Engineer: How does a binder cover a hydrophobic patch ringed by both acidic and basic side chains? That is the problem on this NusG-like N-terminal domain-containing protein from Nitrospirota.

Target: MIPGYQKQKKPIERDEQIQEQVIETSTDCRWYALQTQSRHEKQVRDRLLAVGIEPLLPLGKQRRQWSDRKVWTTLPLFSGYCFANFAMTSSLAVLKTPGVVRIVGTMRPEPIPAEEIAVLQQLSSVNPMMEPWDYFAEGAWVEVIRGPLIGVRGQFVRRTSHHGLVIRSSLLQRAALIHIGSDEVAPEQ

Starting minibinder: QLLQLFKDLIMLKILLREAQGYGSEEEIQFLRNEIRETRAEIRIRMREEGLEYRIDENGNIVRVQQ

In silico complex, binder last:
Amino acid sequence: MIPGYQKQKKPIERDEQIQEQVIETSTDCRWYALQTQSRHEKQVRDRLLAVGIEPLLPLGKQRRQWSDRKVWTTLPLFSGYCFANFAMTSSLAVLKTPGVVRIVGTMRPEPIPAEEIAVLQQLSSVNPMMEPWDYFAEGAWVEVIRGPLIGVRGQFVRRTSHHGLVIRSSLLQRAALIHIGSDEVAPEQ
Amino acid sequence: QLLQLFKDLIMLKILLREAQGYGSEEEIQFLRNEIRETRAEIRIRMREEGLEYRIDENGNIVRVQQ
Repeated sequence: MIPGYQKQKKPIERDEQIQEQVIETSTDCRWYALQTQSRHEKQVRDRLLAVGIEPLLPLGKQRRQWSDRKVWTTLPLFSGYCFANFAMTSSLAVLKTPGVVRIVGTMRPEPIPAEEIAVLQQLSSVNPMMEPWDYFAEGAWVEVIRGPLIGVRGQFVRRTSHHGLVIRSSLLQRAALIHIGSDEVAPEQ
Repeated sequence: QLLQLFKDLIMLKILLREAQGYGSEEEIQFLRNEIRETRAEIRIRMREEGLEYRIDENGNIVRVQQ
């Protein structure tokens, strides 16, 4: 009655599909985004290169004006991220690299489309001037210093495409995001 | 500038991939809205300037073909 229907020994088909996916992804080099520890992007780039993995870390320039001199610094354009070209057979070596938190992807590592890598390479070649909001690392605590929300504290989440910042407000609990200008916040002291 | 908008789009897509795994529904919706607005601005700028890149029907940045 049921024995012929009970083909529970047939999860083999699932295992075979998993095996085929692993084989296919393990042999092709592709570009991935790596989440890094805060302020470790340059170190991760250098460490990946040292173990033979091609990195890409687009940097921008920040100009600070002081009364007595101009100072230039370079900072990651993608704060908290570095990019790398590798096959999934090297994924363990990538993950063991100090400063690497994870390989970006929803359920599994997801490669970056080739045309987007071309944009990243172009950004890396020109070292563009950074916008003010590019200075904040994700999760950094900031305080609103200007405007009607002065004194509100929160964690930087991301910048917006319209020259603003999104912070997670401590006053509104975790789910509330506030759009404020980058000139309206400062890092907490 | 068009290159800056592409940078923003790439960053938003990375954040969306992470939010889809570990983020809240509110964060995902916010990122989708930001991506939509950034794509719209890119399309406007591409009409006004020479075209090296475009946005395809899947939302990906692609190089303009010769």

Analyst: The binder's first helix lays I10, M11 and I14 across the patch around target F78 and Y81, while its K13, R17 and E18 pair with target E116, E110 and R102. All structures and binding changes here are computed predictions, not measurements. Each variant is compared with the reference, the best design so far.

Engineer: What does Q4K+K7V do in the first helix?

Analyst: It scores below the start. Position 4 stays unengaged, while valine at 7 keeps target F78 and L123 but misses L77, suggesting that reach matters.

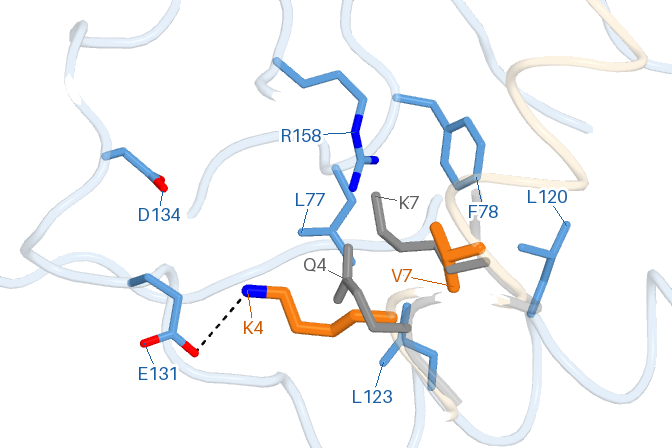
Q4K+K7V near target L77, F78 and L123, with old side chains gray, new ones orange and target residues blue. Here and below, any dashes link polar atoms that lie close in one sampled model; the text counts only contacts that most of the models share.

Engineer: And L3F+E18D+E41S+R63D?

Analyst: That scores far below the start. No reliable binding arrangement emerges, so contacts cannot explain the drop.

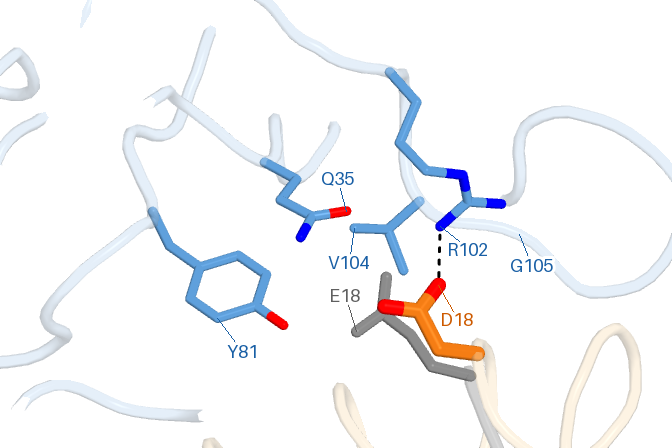
E18D beside target Y81, R102 and V104.

Engineer: What about E18H+E37Y+T38Q+V62Y?

Analyst: It scores below the start. Histidine loses glutamate's hydrogen bond to target Y81 and salt bridge to R102. A new hydrogen bond from Y62, on the binder's second strand, to target E115 apparently cannot compensate.

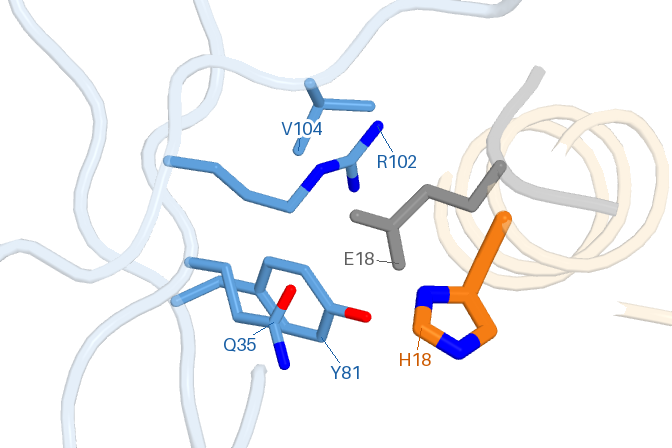
E18H with target Q35, Y81 and R102.

Engineer: How does Q4F+D8N+G21Q+Y22Q fare?

Analyst: It scores above the start and becomes the reference. Phenylalanine gives position 4 a nonpolar contact with target P128, and binder Q21 hydrogen-bonds to target R102 as position 22 lets go of it. Binder E26 also gains a salt bridge to target R174. No single substitution can take the credit.

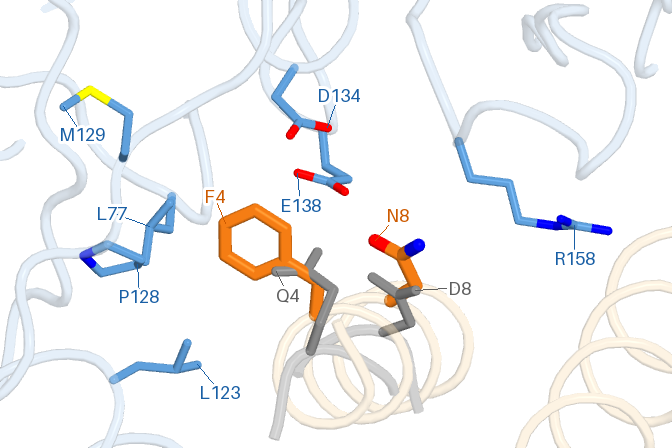
Q4F+D8N near target P128, E138 and R158.

Engineer: From there, E18I+I61A?

Analyst: The pair scores far below the reference. Isoleucine at 18 still touches target Y81 but can neither hydrogen-bond to it nor pair with R102. Alanine on the second strand loses target E116, and the binder shifts.

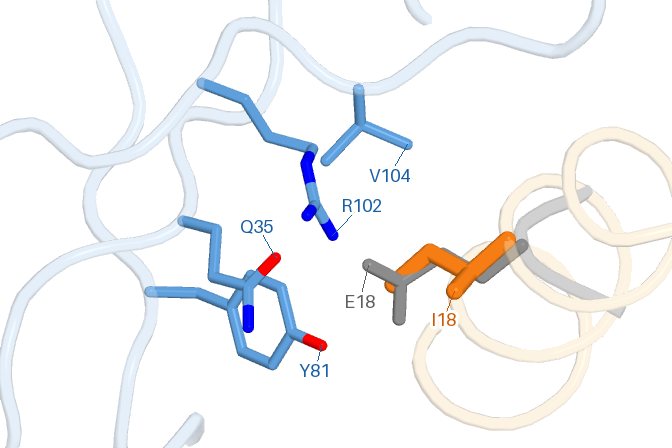
E18I beside target Y81 and R102.

Engineer: What happens with R17H+E18D?

Analyst: This also scores far below. Histidine trades the salt bridge and backbone hydrogen bond with target E110 for a hydrogen bond to T106. The shorter aspartate keeps both polar links but no longer rests against target Y81, so charge alone may be insufficient.

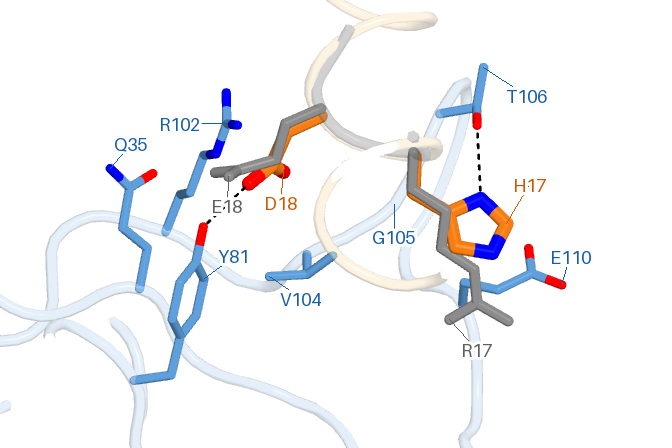
R17H+E18D among target Y81, R102, T106 and E110.

Engineer: And Q1G+K7L+M11F+S24D?

Analyst: It scores far below the reference. Leucine at 7 and phenylalanine at 11 keep their hydrophobic neighbors, but both lose target E138, with which the reference's K7 forms a salt bridge. Lysine may suit this spot by offering both a hydrocarbon stem and a charged tip.

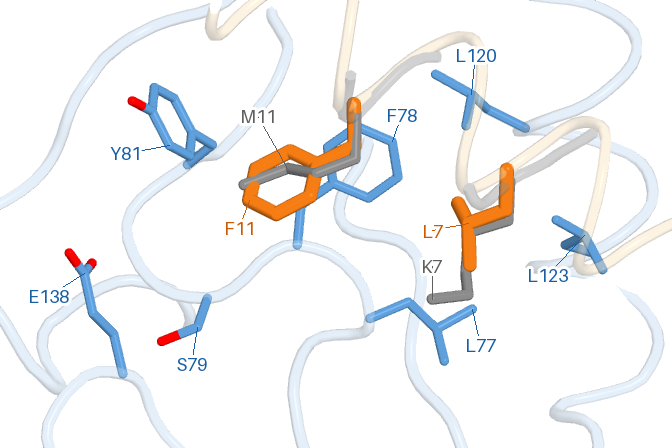
K7L+M11F near target F78, Y81, L123 and E138.

Engineer: What of Q1D+F4G+K7I+Q21S?

Analyst: Together they score far below. Glycine gives up target P128, isoleucine loses target L77 and E138, and serine drops the hydrogen bond to target R102. Any of these could contribute.

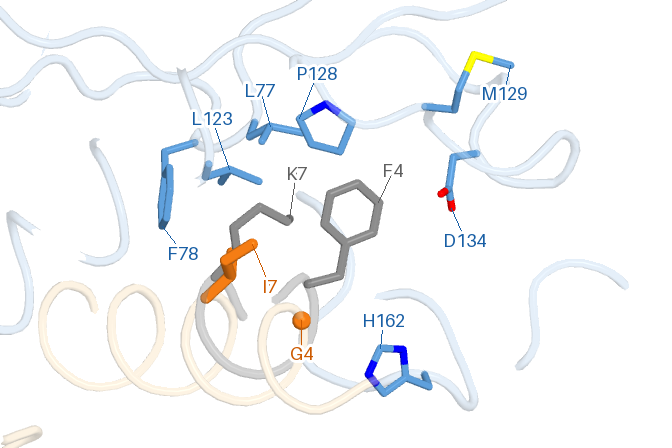
F4G+K7I with target L77, F78, L123 and P128.

Engineer: How about N8D+R17M?

Analyst: It scores about level with the reference, which stays. Position 8 remains peripheral. Methionine loses arginine's polar bonds to target E110 but lies along V104, G105 and E110, suggesting that a long nonpolar chain can stand in.

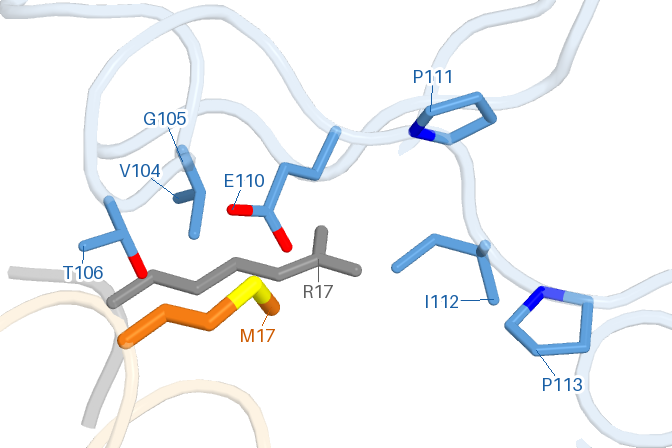
R17M beside target V104, G105 and E110.

Engineer: What does K7G+E52I give?

Analyst: A variant that scores far below. Loop position 52 makes no lasting contact either way, while glycine removes lysine's packing and salt bridge and may weaken the helix. The binder shifts, and its F4 and I10 lose target P128 and F78, respectively.

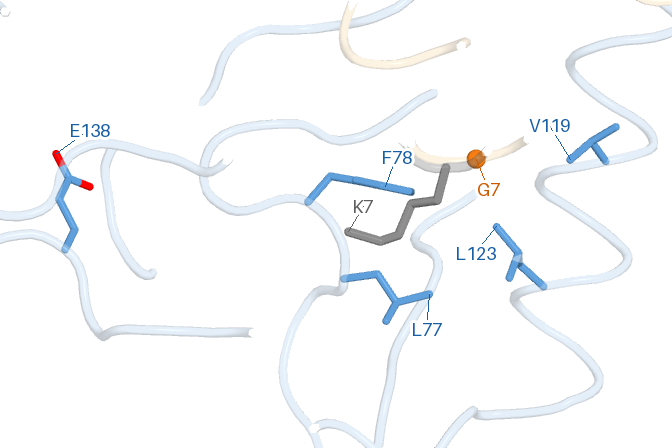
K7G near target L77, F78, L123 and E138.

Engineer: And Q1Y+L31A?

Analyst: That scores below the reference, with no clear explanation in the contacts. Neither original residue engages the target, and the terminal tyrosine only grazes target T160.

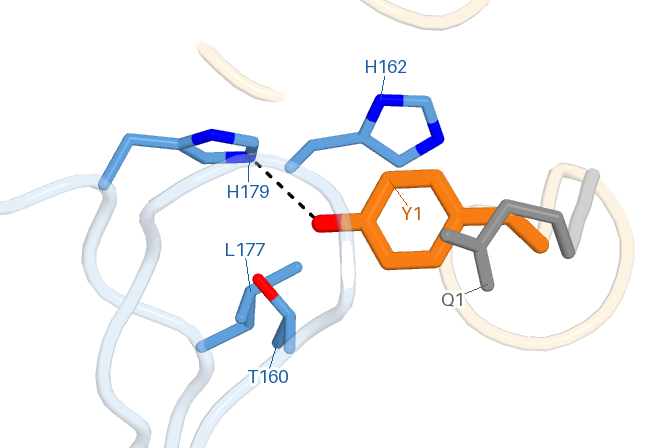
Q1Y near target T160 and H162, with the old binder overlaid on the new pose.

Engineer: What about L3F+F4Q?

Analyst: The combination scores below. Position 3 keeps target Q122 and L123, while glutamine at 4 leaves target P128 for E131. That lost nonpolar contact may matter, as may the broken salt bridge between binder E26 and target R174.

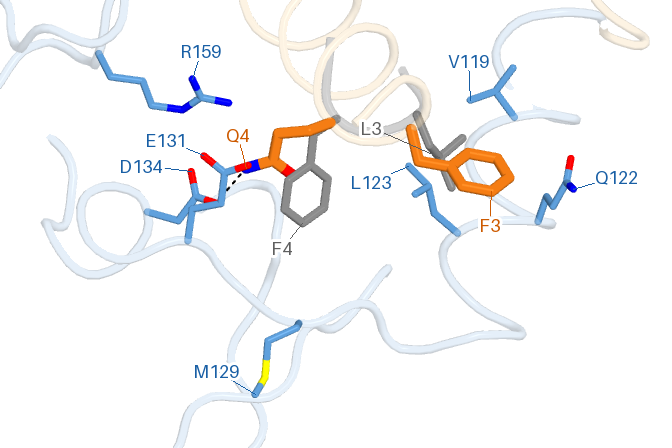
L3F+F4Q with target Q122, L123 and E131.

Engineer: How does E18L+E34S compare?

Analyst: It scores far below the reference. Leucine finds hydrophobic neighbors, including target F78 and L171, but the binder sits differently. The salt bridges from position 18 to target R102 and from second-helix position 34 to target R158 both disappear.

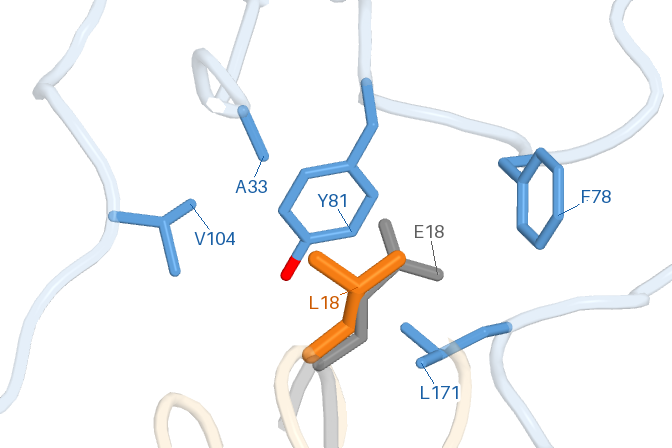
E18L near target F78, Y81 and L171, with the old binder overlaid on the new pose.

Engineer: And F4M+Q20I?

Analyst: This scores above the reference and replaces it. Methionine keeps target P128, and isoleucine stays against target T106 without glutamine's hydrogen bond. Binder R17 now leans on T106 too, losing its hydrogen bond to the target's E110 backbone. Better nonpolar fit is plausible, though neither substitution is isolated.

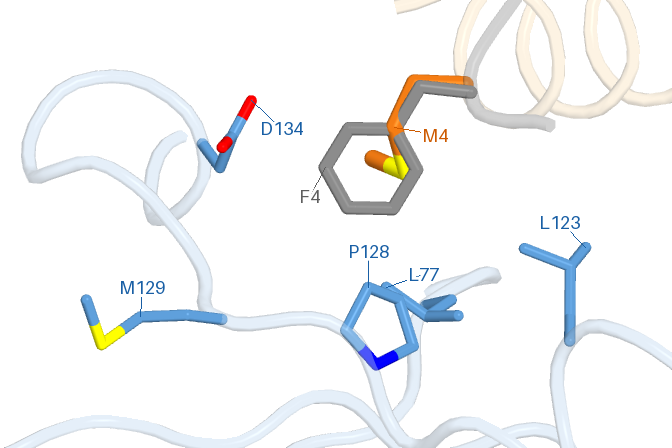
F4M beside target L123, P128 and M129.

Engineer: On that reference, L15Q+E18A?

Analyst: It scores below. Position 15 only brushes target Y81 before and after, so the likelier cause is alanine losing the salt bridge to target R102 and close contact with V104. Binder K7 and M11 also lose target E138.

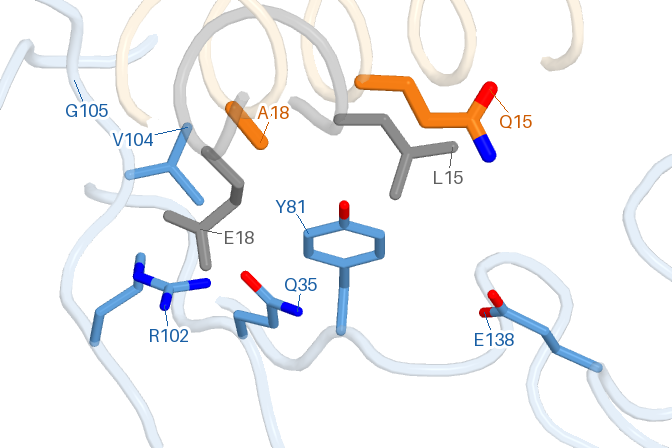
L15Q+E18A with target Y81, R102 and V104.

Engineer: What comes of L3I+M4Q+R17Q+Q21L?

Analyst: The set scores far below the reference. Position 3 keeps its partners, but 4 loses target P128 and 21 loses target R102. Glutamine at 17 exchanges the salt bridge with target E110 for a hydrogen bond to T106's backbone. The costs cannot be separated.

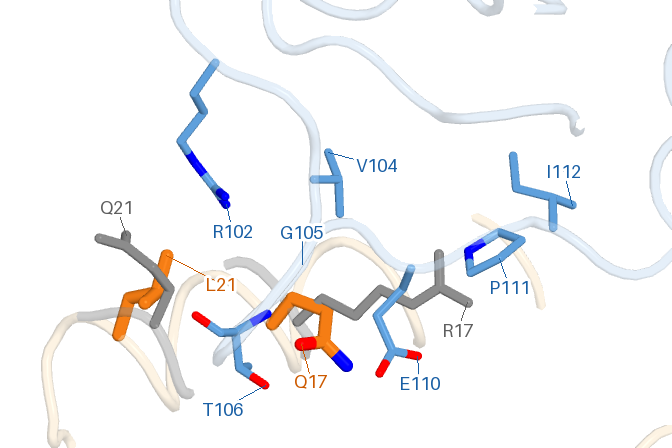
R17Q+Q21L among target R102, T106 and E110.

Engineer: And I10L+M11V+E18K+R45D?

Analyst: It scores far below, and the complex is too uncertain for contacts to say why. Reshaping the residues over target F78 and placing lysine near positively charged target R102 are both possible causes.

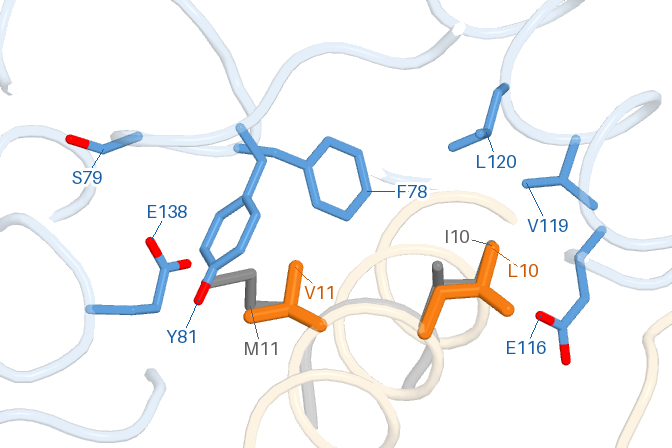
I10L+M11V overlaid on the earlier pose, near target F78, Y81 and V119.

Engineer: Which design is best overall?

Analyst: The one carrying Q4M+D8N+Q20I+G21Q+Y22Q relative to the start. It scores above the starting design, with a confidently predicted interface.

Final sequence: QLLMLFKNLIMLKILLREAIQQGSEEEIQFLRNEIRETRAEIRIRMREEGLEYRIDENGNIVRVQQ

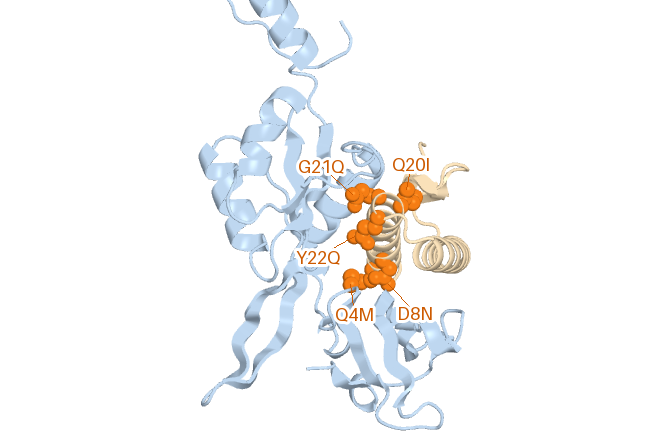
The final complex, with the target pale blue, the binder pale orange and side chains that differ from the start as orange spheres.

Engineer: So what does this target want from a binder?

Analyst: The predictions favor a helix with a hydrophobic center, here I10, M11 and I14 over target F78, Y81 and V104, flanked by long charged side chains. They favor lysine at 7, running past target L77, F78 and L123 to E138, and glutamate at 18, facing target R102. Every variant replacing either scores below its reference, though always alongside other substitutions.

Toward the helix ends, they favor methionine or phenylalanine at 4 against target P128, with isoleucine at 20 and glutamine at 21 near target T106. Position 17 appears to accept arginine or methionine. The second helix adds F30 against target V157 and V166, and glutamates against target R158 and R168. The changes to avoid, on these predictions, are shortening or neutralizing 7 and 18, and putting glycine or glutamine at 4.